Scientist: The residue that catches my eye is a lysine standing on a helix, right beside another lysine. It belongs to our target, a bacterial glyoxalase/bleomycin resistance/extradiol dioxygenase family protein.

Target sequence: MTLRLELFTSDMKKSVDFYTGILDFTMEGKQINYSYQPVKRGNVIFGIGPLSKLSDGHHFNPNLKNIQKGYGVEIVLEVDNVAEVYEKVKASGYPVEVPLTTQSWGLTDFRVVDPDGYYLRITSK

Starting antibody Fv: VH: EVQLVESGGGLVQPGGSLRLSCATSGYTSDFHYAHWVRQAPGKGLEWVASIFVQNSETNYNQRFKGRFTISLDKSKRTAYLQMNSLRAEDTAVYYCASGLFAALLYWGQGTLVTVSS VL: DIQMTQSPSSLSASVGDRVTITCRASQSVRSGILYSLHWYQQKPGKAPKVLISYASNLLSGVPSRFSGSGSGTDFTLTISSLQPEDFATYYCQHYSYDGSTFGQGTKVEIK

The two are predicted to dock like this:
Amino acid sequence: MTLRLELFTSDMKKSVDFYTGILDFTMEGKQINYSYQPVKRGNVIFGIGPLSKLSDGHHFNPNLKNIQKGYGVEIVLEVDNVAEVYEKVKASGYPVEVPLTTQSWGLTDFRVVDPDGYYLRITSK
Amino acid sequence: EVQLVESGGGLVQPGGSLRLSCATSGYTSDFHYAHWVRQAPGKGLEWVASIFVQNSETNYNQRFKGRFTISLDKSKRTAYLQMNSLRAEDTAVYYCASGLFAALLYWGQGTLVTVSS
Amino acid sequence: DIQMTQSPSSLSASVGDRVTITCRASQSVRSGILYSLHWYQQKPGKAPKVLISYASNLLSGVPSRFSGSGSGTDFTLTISSLQPEDFATYYCQHYSYDGSTFGQGTKVEIK
């Protein structure tokens, strides 16, 4: 069994630029596929797709544009060097939700919210 | 550390052409933008154009479309602004700037372009 | 095409004063969950420097006396206690990768 997450966005360019430009995900080809763009890093794959192209009957009603995306889900990304990723996010000028902190259970993490509201926890392994 | 250095400014006659260069260093990837921003003497900032380094995608302030062209030489890590049909009102300091999501985080020191008979 | 209007165009203030500068966009600058509005400081003969990104995110190395607030179309830069090094021109900016617009600037002068 493997996992892939589908992330719906109101702005394909902004979402793809966040994952590829800040979080060092890669995409195939040099141009964004505005209908559906996979991005990956290691074994993590996100399928980024436009919210506006969902059918009217889709489970994620595209007419509810003010609803927080990813409610009740925290996406946890385990990385080799969390301090390095944290400094890249800070250097980009993109807001950090929770600064880098060593937790009582020994892992070090920080939190960032993607452009569409998906909540990410970036953590040491 | 990211650094931007502009060159190519100078005195040019109305109707003439000039090419500005912006040499960049310190980036570890091509997922960023190069921008040109100008400032006429005693005036405010005016965005001119941008290019995405990864794929050379360009955007222009509509005021300059057709006269100014932004381009990129990735092997030299240099962005260019080709300015044609120059007018006295184009006299300004031209800044190269760079960023991705935040505003323009990195700026060069600017190069002066003077358009005068 | 988004227009950015700053107020006032200039002001005179003393060291220690609280200074507020406003920026109004002709339409919402909301982009997803963030406001794509940024604040810059420029001193004479120098390149601009970004102070605040995304309306309220204070960048590293910027003094905590600077703060940003606002939403939708109306935004404010505040300097809580003006220092001698803060006499400069301040710009708001809507930034996106498909275009950018600056406000006309606000000059802060010593009284």

Numbering runs sequentially along each chain. That lysine is the target's K14; what surrounds it?

Colleague: Its helix carries K13, D17, T20 and G21, and the site extends to loops around M27, Y94 and P115. Every structure and outcome we discuss is computed rather than measured.

Scientist: Would heavy-chain F52H with light-chain S36E strengthen the grip on the target?

Colleague: Yes, predicted binding strengthens. In CDR-H2, histidine hydrogen-bonds to the target's D17, which phenylalanine only grazes. In CDR-L1, glutamate forms a salt bridge with the target's K14, barely reached by serine. Both plausibly suit this charged helix, and this design becomes the parent sequence.

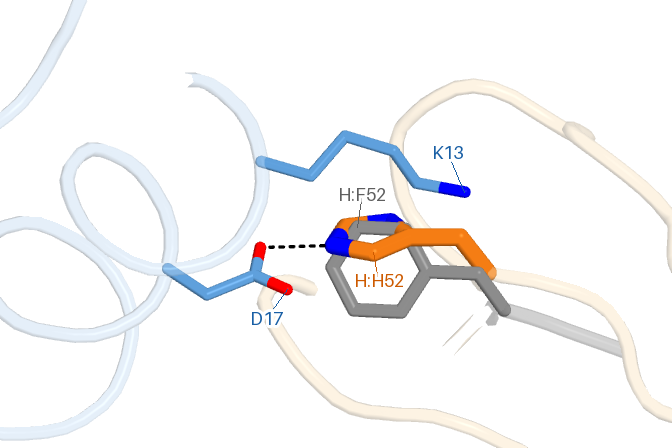
Heavy-chain F52H near target K13 and D17, with the old side chain gray, the new one orange and target residues blue. Dashes in these pictures mark polar contacts in a single prediction; the text goes by what most predictions agree on, which may be fewer bonds.

Scientist: If you tried heavy-chain Q54R and F101M, what would you anticipate?

Colleague: A predicted improvement. Arginine in CDR-H2 trades a hydrogen bond to the target's K30 backbone for bonds to the M27 and G29 backbone. Methionine in CDR-H3 keeps the packing against target D17, I22 and Y94 and adds K14 and F18, perhaps because it can bend to fit. Both enter the parent sequence.

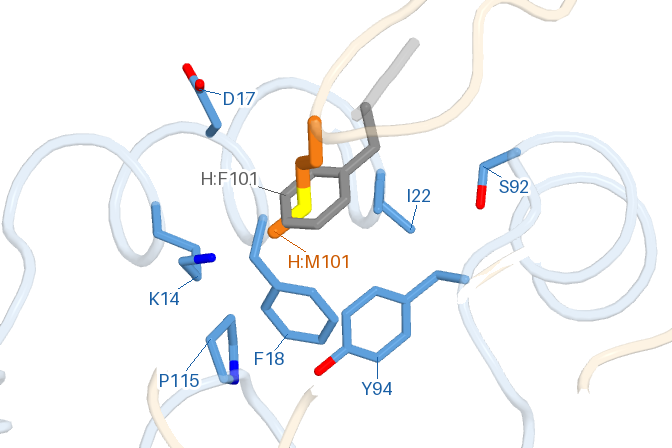
Heavy-chain F101M among target K14, D17, F18, I22 and Y94.

Scientist: Would you expect heavy-chain F31K with light-chain I33V to help engagement?

Colleague: No, modelled engagement seems unaffected. Lysine in CDR-H1 still lies against the target's T20, exchanging M27 for G21. Valine in CDR-L1 shifts from target V113 to G117 but preserves the backbone-to-backbone hydrogen bond with P115. These look like even trades, and the parent sequence stays.

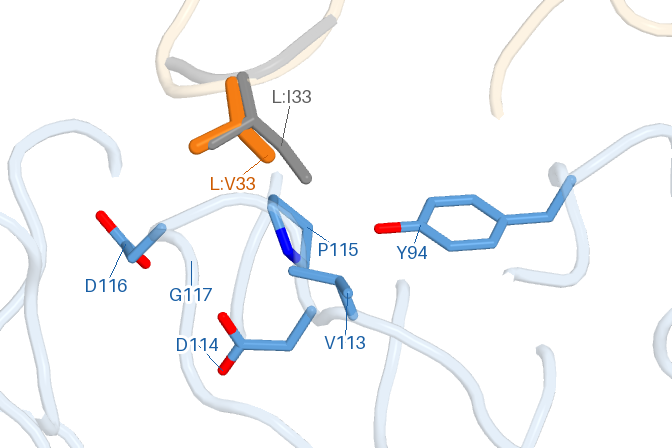
Light-chain I33V beside target V113, P115 and G117.

Scientist: Quick check on heavy-chain F31L and L100Q with light-chain S31L and Y97I: gain, loss, or wash?

Colleague: A large predicted loss. Light-chain Y97, in CDR-L3, packs against target K13 and K14 and hydrogen-bonds to D17; isoleucine makes no lasting contact. Both new leucines find packing, but the light-chain one cannot keep serine's hydrogen bond to target K14. Glutamine leaves target I22, and heavy-chain R54 loses its backbone bonds. The blame could lie in several places.

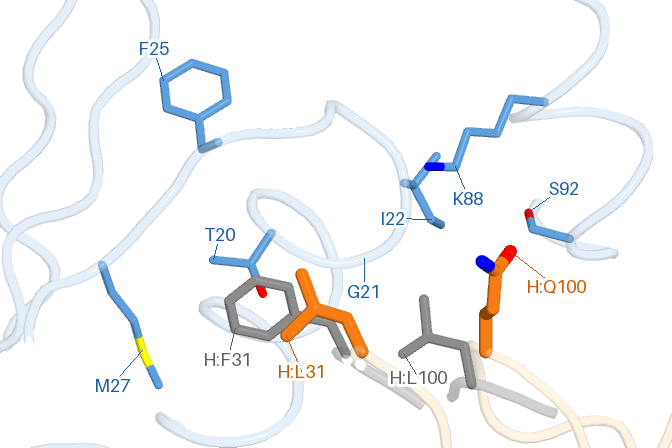
Heavy-chain F31L and L100Q near target T20, G21, I22 and M27.

Scientist: Would heavy-chain E57Q and L100V with light-chain I33L and Y97L tighten the hold?

Colleague: No, the predicted grip weakens. Uncharged glutamine in CDR-H2 forfeits the salt bridge to target K13 and the hydrogen bond to Y34. Valine moves from target I22 to D17 and G21. Light-chain L33 loses the backbone bond to target P115, and L97 retains only K13 packing. The lost polar contacts are a likely cause.

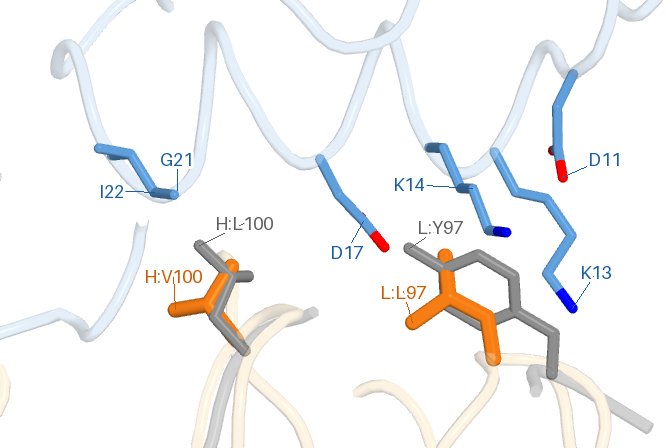
Light-chain Y97L and heavy-chain L100V near target K13, D17, G21 and I22.

Scientist: What would you anticipate from light-chain R30K and I33V?

Colleague: Essentially no predicted change. Neither arginine nor lysine at that CDR-L1 position holds onto the target. Valine again keeps the backbone bond to target P115, suggesting that a smaller beta-branched side chain is tolerated. The parent sequence stands.

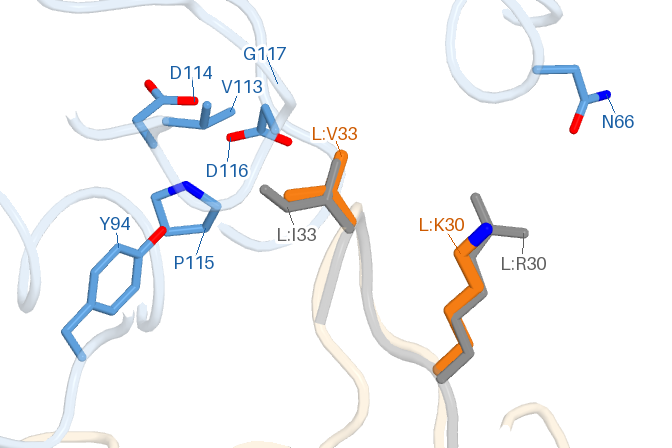
Light-chain I33V and R30K with target V113, P115 and G117.

Scientist: Would you expect light-chain L59V and S60Q to help?

Colleague: No, computed engagement is about the same. Both sit in CDR-L2, where the originals just brush the target around K90. Valine loses touch, while glutamine hydrogen-bonds to target E87 and rests on K90. A bond at the exposed rim may add little, since water competes for it. Neither is kept.

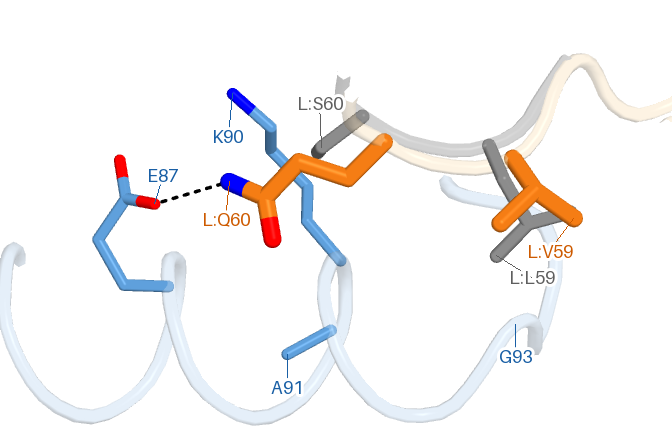
Light-chain S60Q and L59V near target E87, K90 and G93.

Scientist: Heavy-chain E57D with light-chain S31Y: gain, loss, or wash?

Colleague: A predicted wash. Tyrosine gives up serine's hydrogen bond to target K14 but bonds to T9, D116 and the D11 backbone, with broad packing. Meanwhile the shorter aspartate barely reaches target K13 or Y34, and light-chain I33 loses its hold on P115. Gains and losses may cancel; the parent sequence remains.

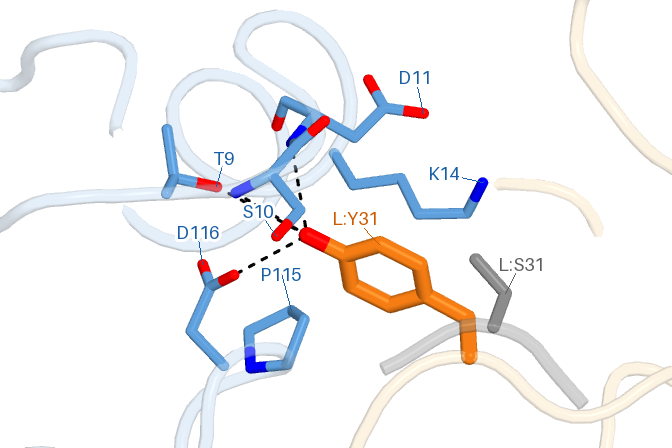
Light-chain S31Y among target T9, D11, K14 and D116.

Scientist: Would light-chain I33L and Y54R strengthen the grip?

Colleague: No, predicted binding is far weaker. In the parent sequence, I33 holds the target's P115 loop, while Y54 in CDR-L2 lies against target G93, Y94 and P95. Altering the branching of one and replacing the other's ring with a charge may unsettle that largely nonpolar patch. The mutant's placement is too uncertain for its contacts to explain anything.

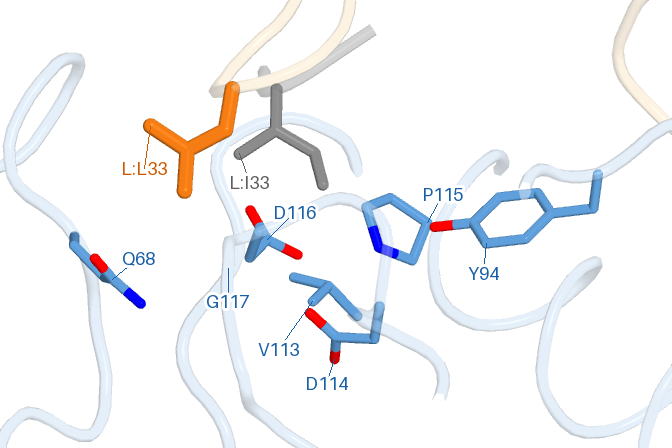
Light-chain I33L near target V113 and P115.

Scientist: If you tried heavy-chain M101W with light-chain S31L, I33N and Y97H, what then?

Colleague: A steep predicted decline. Bulky tryptophan reaches target P115 but loses D17 and F18. Leucine packs against target K14 without a hydrogen bond, asparagine lets go of P115, and histidine keeps only K13. The center of the interface seems to loosen, though no single mutation can be blamed.

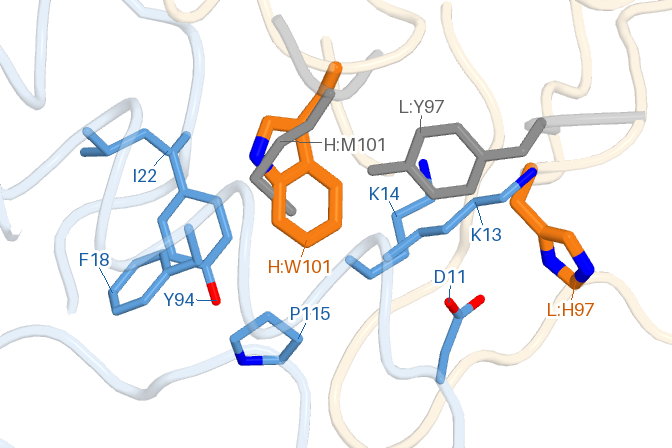
Heavy-chain M101W and light-chain Y97H near target K13, K14, F18 and P115.

Scientist: Would you expect heavy-chain F31N and light-chain E36Q to help engagement?

Colleague: No, they are predicted to hinder it. Asparagine replaces packing against target T20 and M27 with a hydrogen bond to T20. Glutamine, similar to glutamate in size but neutral, loses the salt bridge to target K14, and heavy-chain Y33 loses its bond to D17. I infer that the charge is useful, although the pair isn't separated.

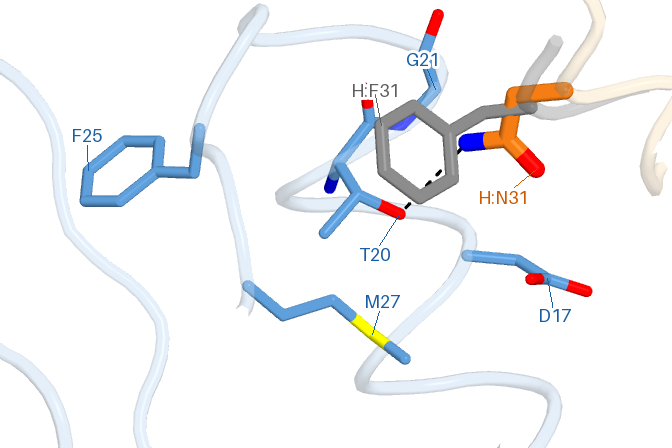
Heavy-chain F31N beside target T20 and M27.

Scientist: Quick check on heavy-chain T28P, Y33V and L100Y with light-chain L59K: gain, loss, or wash?

Colleague: A predicted loss. Heavy-chain Y33, in CDR-H1, both hydrogen-bonds to and packs against target D17; valine does neither. The new tyrosine leaves target I22 and only skims G21, while proline and lysine scarcely meet the target. Heavy-chain R54 also loses its backbone bonds, and new contacts nearby apparently don't compensate.

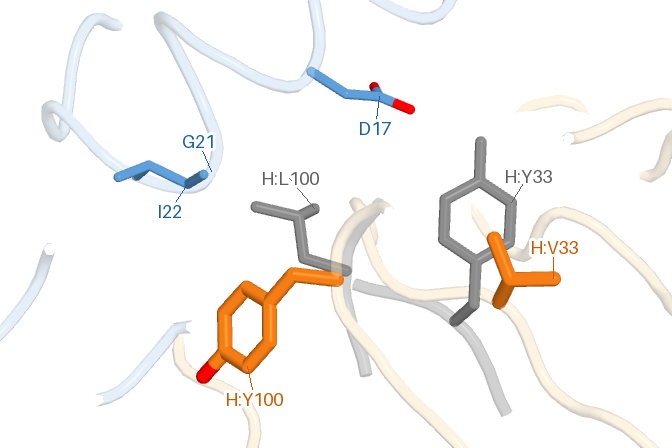
Heavy-chain L100Y and Y33V near target D17, G21 and I22.

Scientist: Would heavy-chain F31V with light-chain R30E, I33F and N57T strengthen the hold?

Colleague: No, the modelled hold weakens. Phenylalanine, possibly too bulky, loses the backbone bond to target P115. Threonine in CDR-L2 loses asparagine's bond to the target's G93 backbone and its packing against P95. Valine keeps target T20, glutamate makes no stable contact, and heavy-chain R54 again loses its backbone bonds.

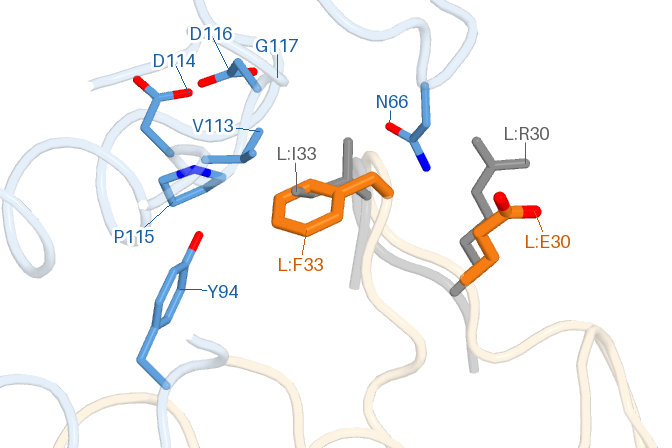
Light-chain I33F and R30E with target V113, P115 and G117.

Scientist: What would you anticipate from heavy-chain F31K, L100I and A102T with light-chain S96D?

Colleague: A predicted improvement. Lysine packs against target T20 and now hydrogen-bonds to the F25 backbone. Isoleucine in CDR-H3 moves from target I22 to G21 and S92. Threonine and aspartate, like the residues they replace, make no lasting target contact, so any effect would be indirect. F31K appeared earlier without a gain, so I credit the combination, and all four join the parent sequence.

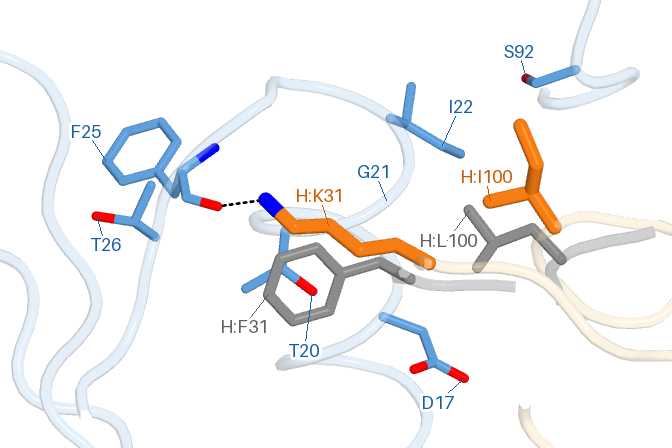
Heavy-chain F31K and L100I near target T20, G21, F25 and S92.

Scientist: Would you expect light-chain L34R and S60T to help?

Colleague: No, predicted engagement hardly moves. Arginine in CDR-L1 keeps leucine's packing against target Y94 and P95, loses P115, and hydrogen-bonds to Y94 and the V113 backbone. The cost of stripping water from its charge may offset those bonds. Threonine, like serine, just grazes target K90. Neither is carried forward.

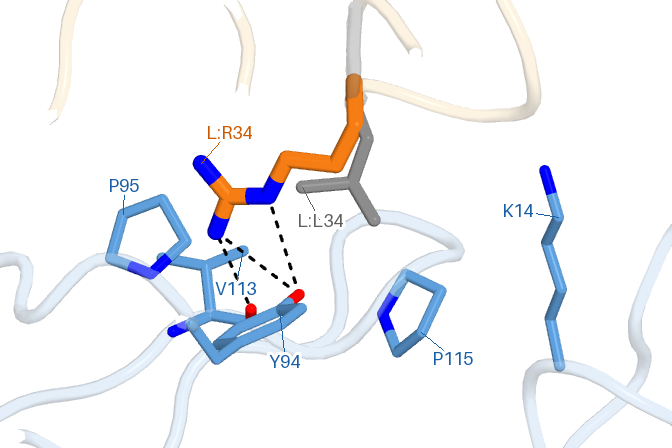
Light-chain L34R near target Y94, P95, V113 and P115.

Scientist: Heavy-chain R54Y, E57S and I100E with light-chain Y97D: gain, loss, or wash?

Colleague: A predicted loss. The new tyrosine adds packing and a backbone bond along the target's M27 loop. But serine abandons target K13 and Y34, and glutamate retains only G21. Aspartate gives up light-chain Y97's hold on the helix and sits near target D11, where like charges probably repel.

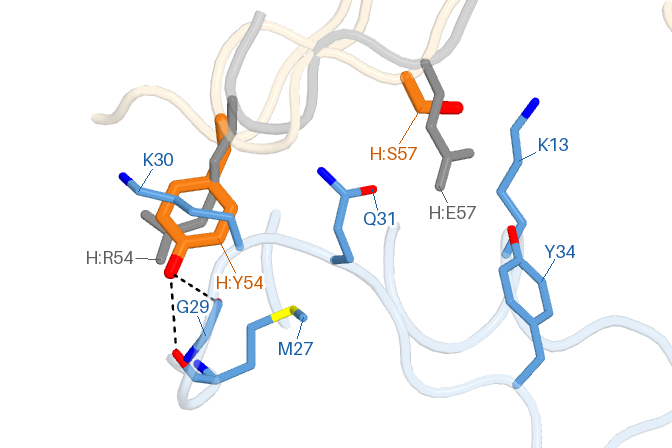
Heavy-chain R54Y and E57S near target K13, M27, G29 and Y34.

Scientist: Which design comes out best overall?

Colleague: The one carrying heavy-chain F31K, F52H, Q54R, L100I, F101M and A102T with light-chain S36E and S96D. It is predicted to bind far better than the start, with a confidently modelled interface.

Its sequence: VH: EVQLVESGGGLVQPGGSLRLSCATSGYTSDKHYAHWVRQAPGKGLEWVASIHVRNSETNYNQRFKGRFTISLDKSKRTAYLQMNSLRAEDTAVYYCASGIMTALLYWGQGTLVTVSS VL: DIQMTQSPSSLSASVGDRVTITCRASQSVRSGILYELHWYQQKPGKAPKVLISYASNLLSGVPSRFSGSGSGTDFTLTISSLQPEDFATYYCQHYDYDGSTFGQGTKVEIK

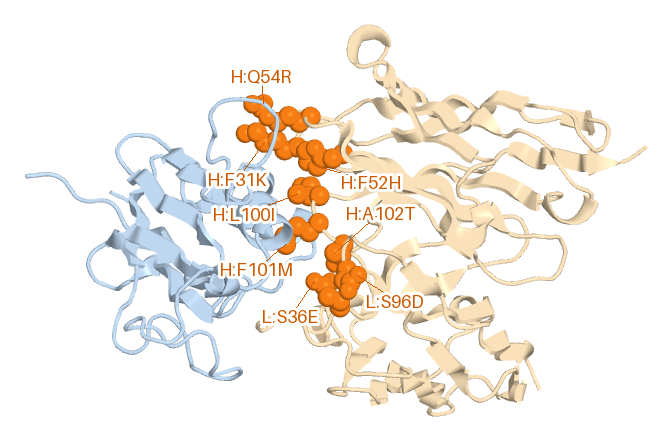
The whole final complex, with the target pale blue, the binder pale orange and side chains that differ from the start as orange spheres.

Scientist: So what does this target want from a binder?

Colleague: The predictions favor glutamates at heavy-chain 57 and light-chain 36, facing target K13 and K14, and tyrosines at heavy-chain 33 and light-chain 97, hydrogen-bonding to target D17. They favor flexible methionine at heavy-chain 101 against target F18, I22 and Y94, with an aliphatic neighbor at 100. Long hydrogen-bond donors at heavy-chain 31 and 54 suit the target's backbone at F25 and G29.

On the other side, they favor isoleucine or valine at light-chain 33, whose backbone pairs with target P115, plus light-chain Y54 and N57 along target G93 to P95. Avoid neutralizing the glutamates, replacing those tyrosines, putting tryptophan at heavy-chain 101, or placing an acid near target D11. Those warnings come from combined mutations, so each is an inference, and extra hydrogen bonds alone don't assure a predicted gain.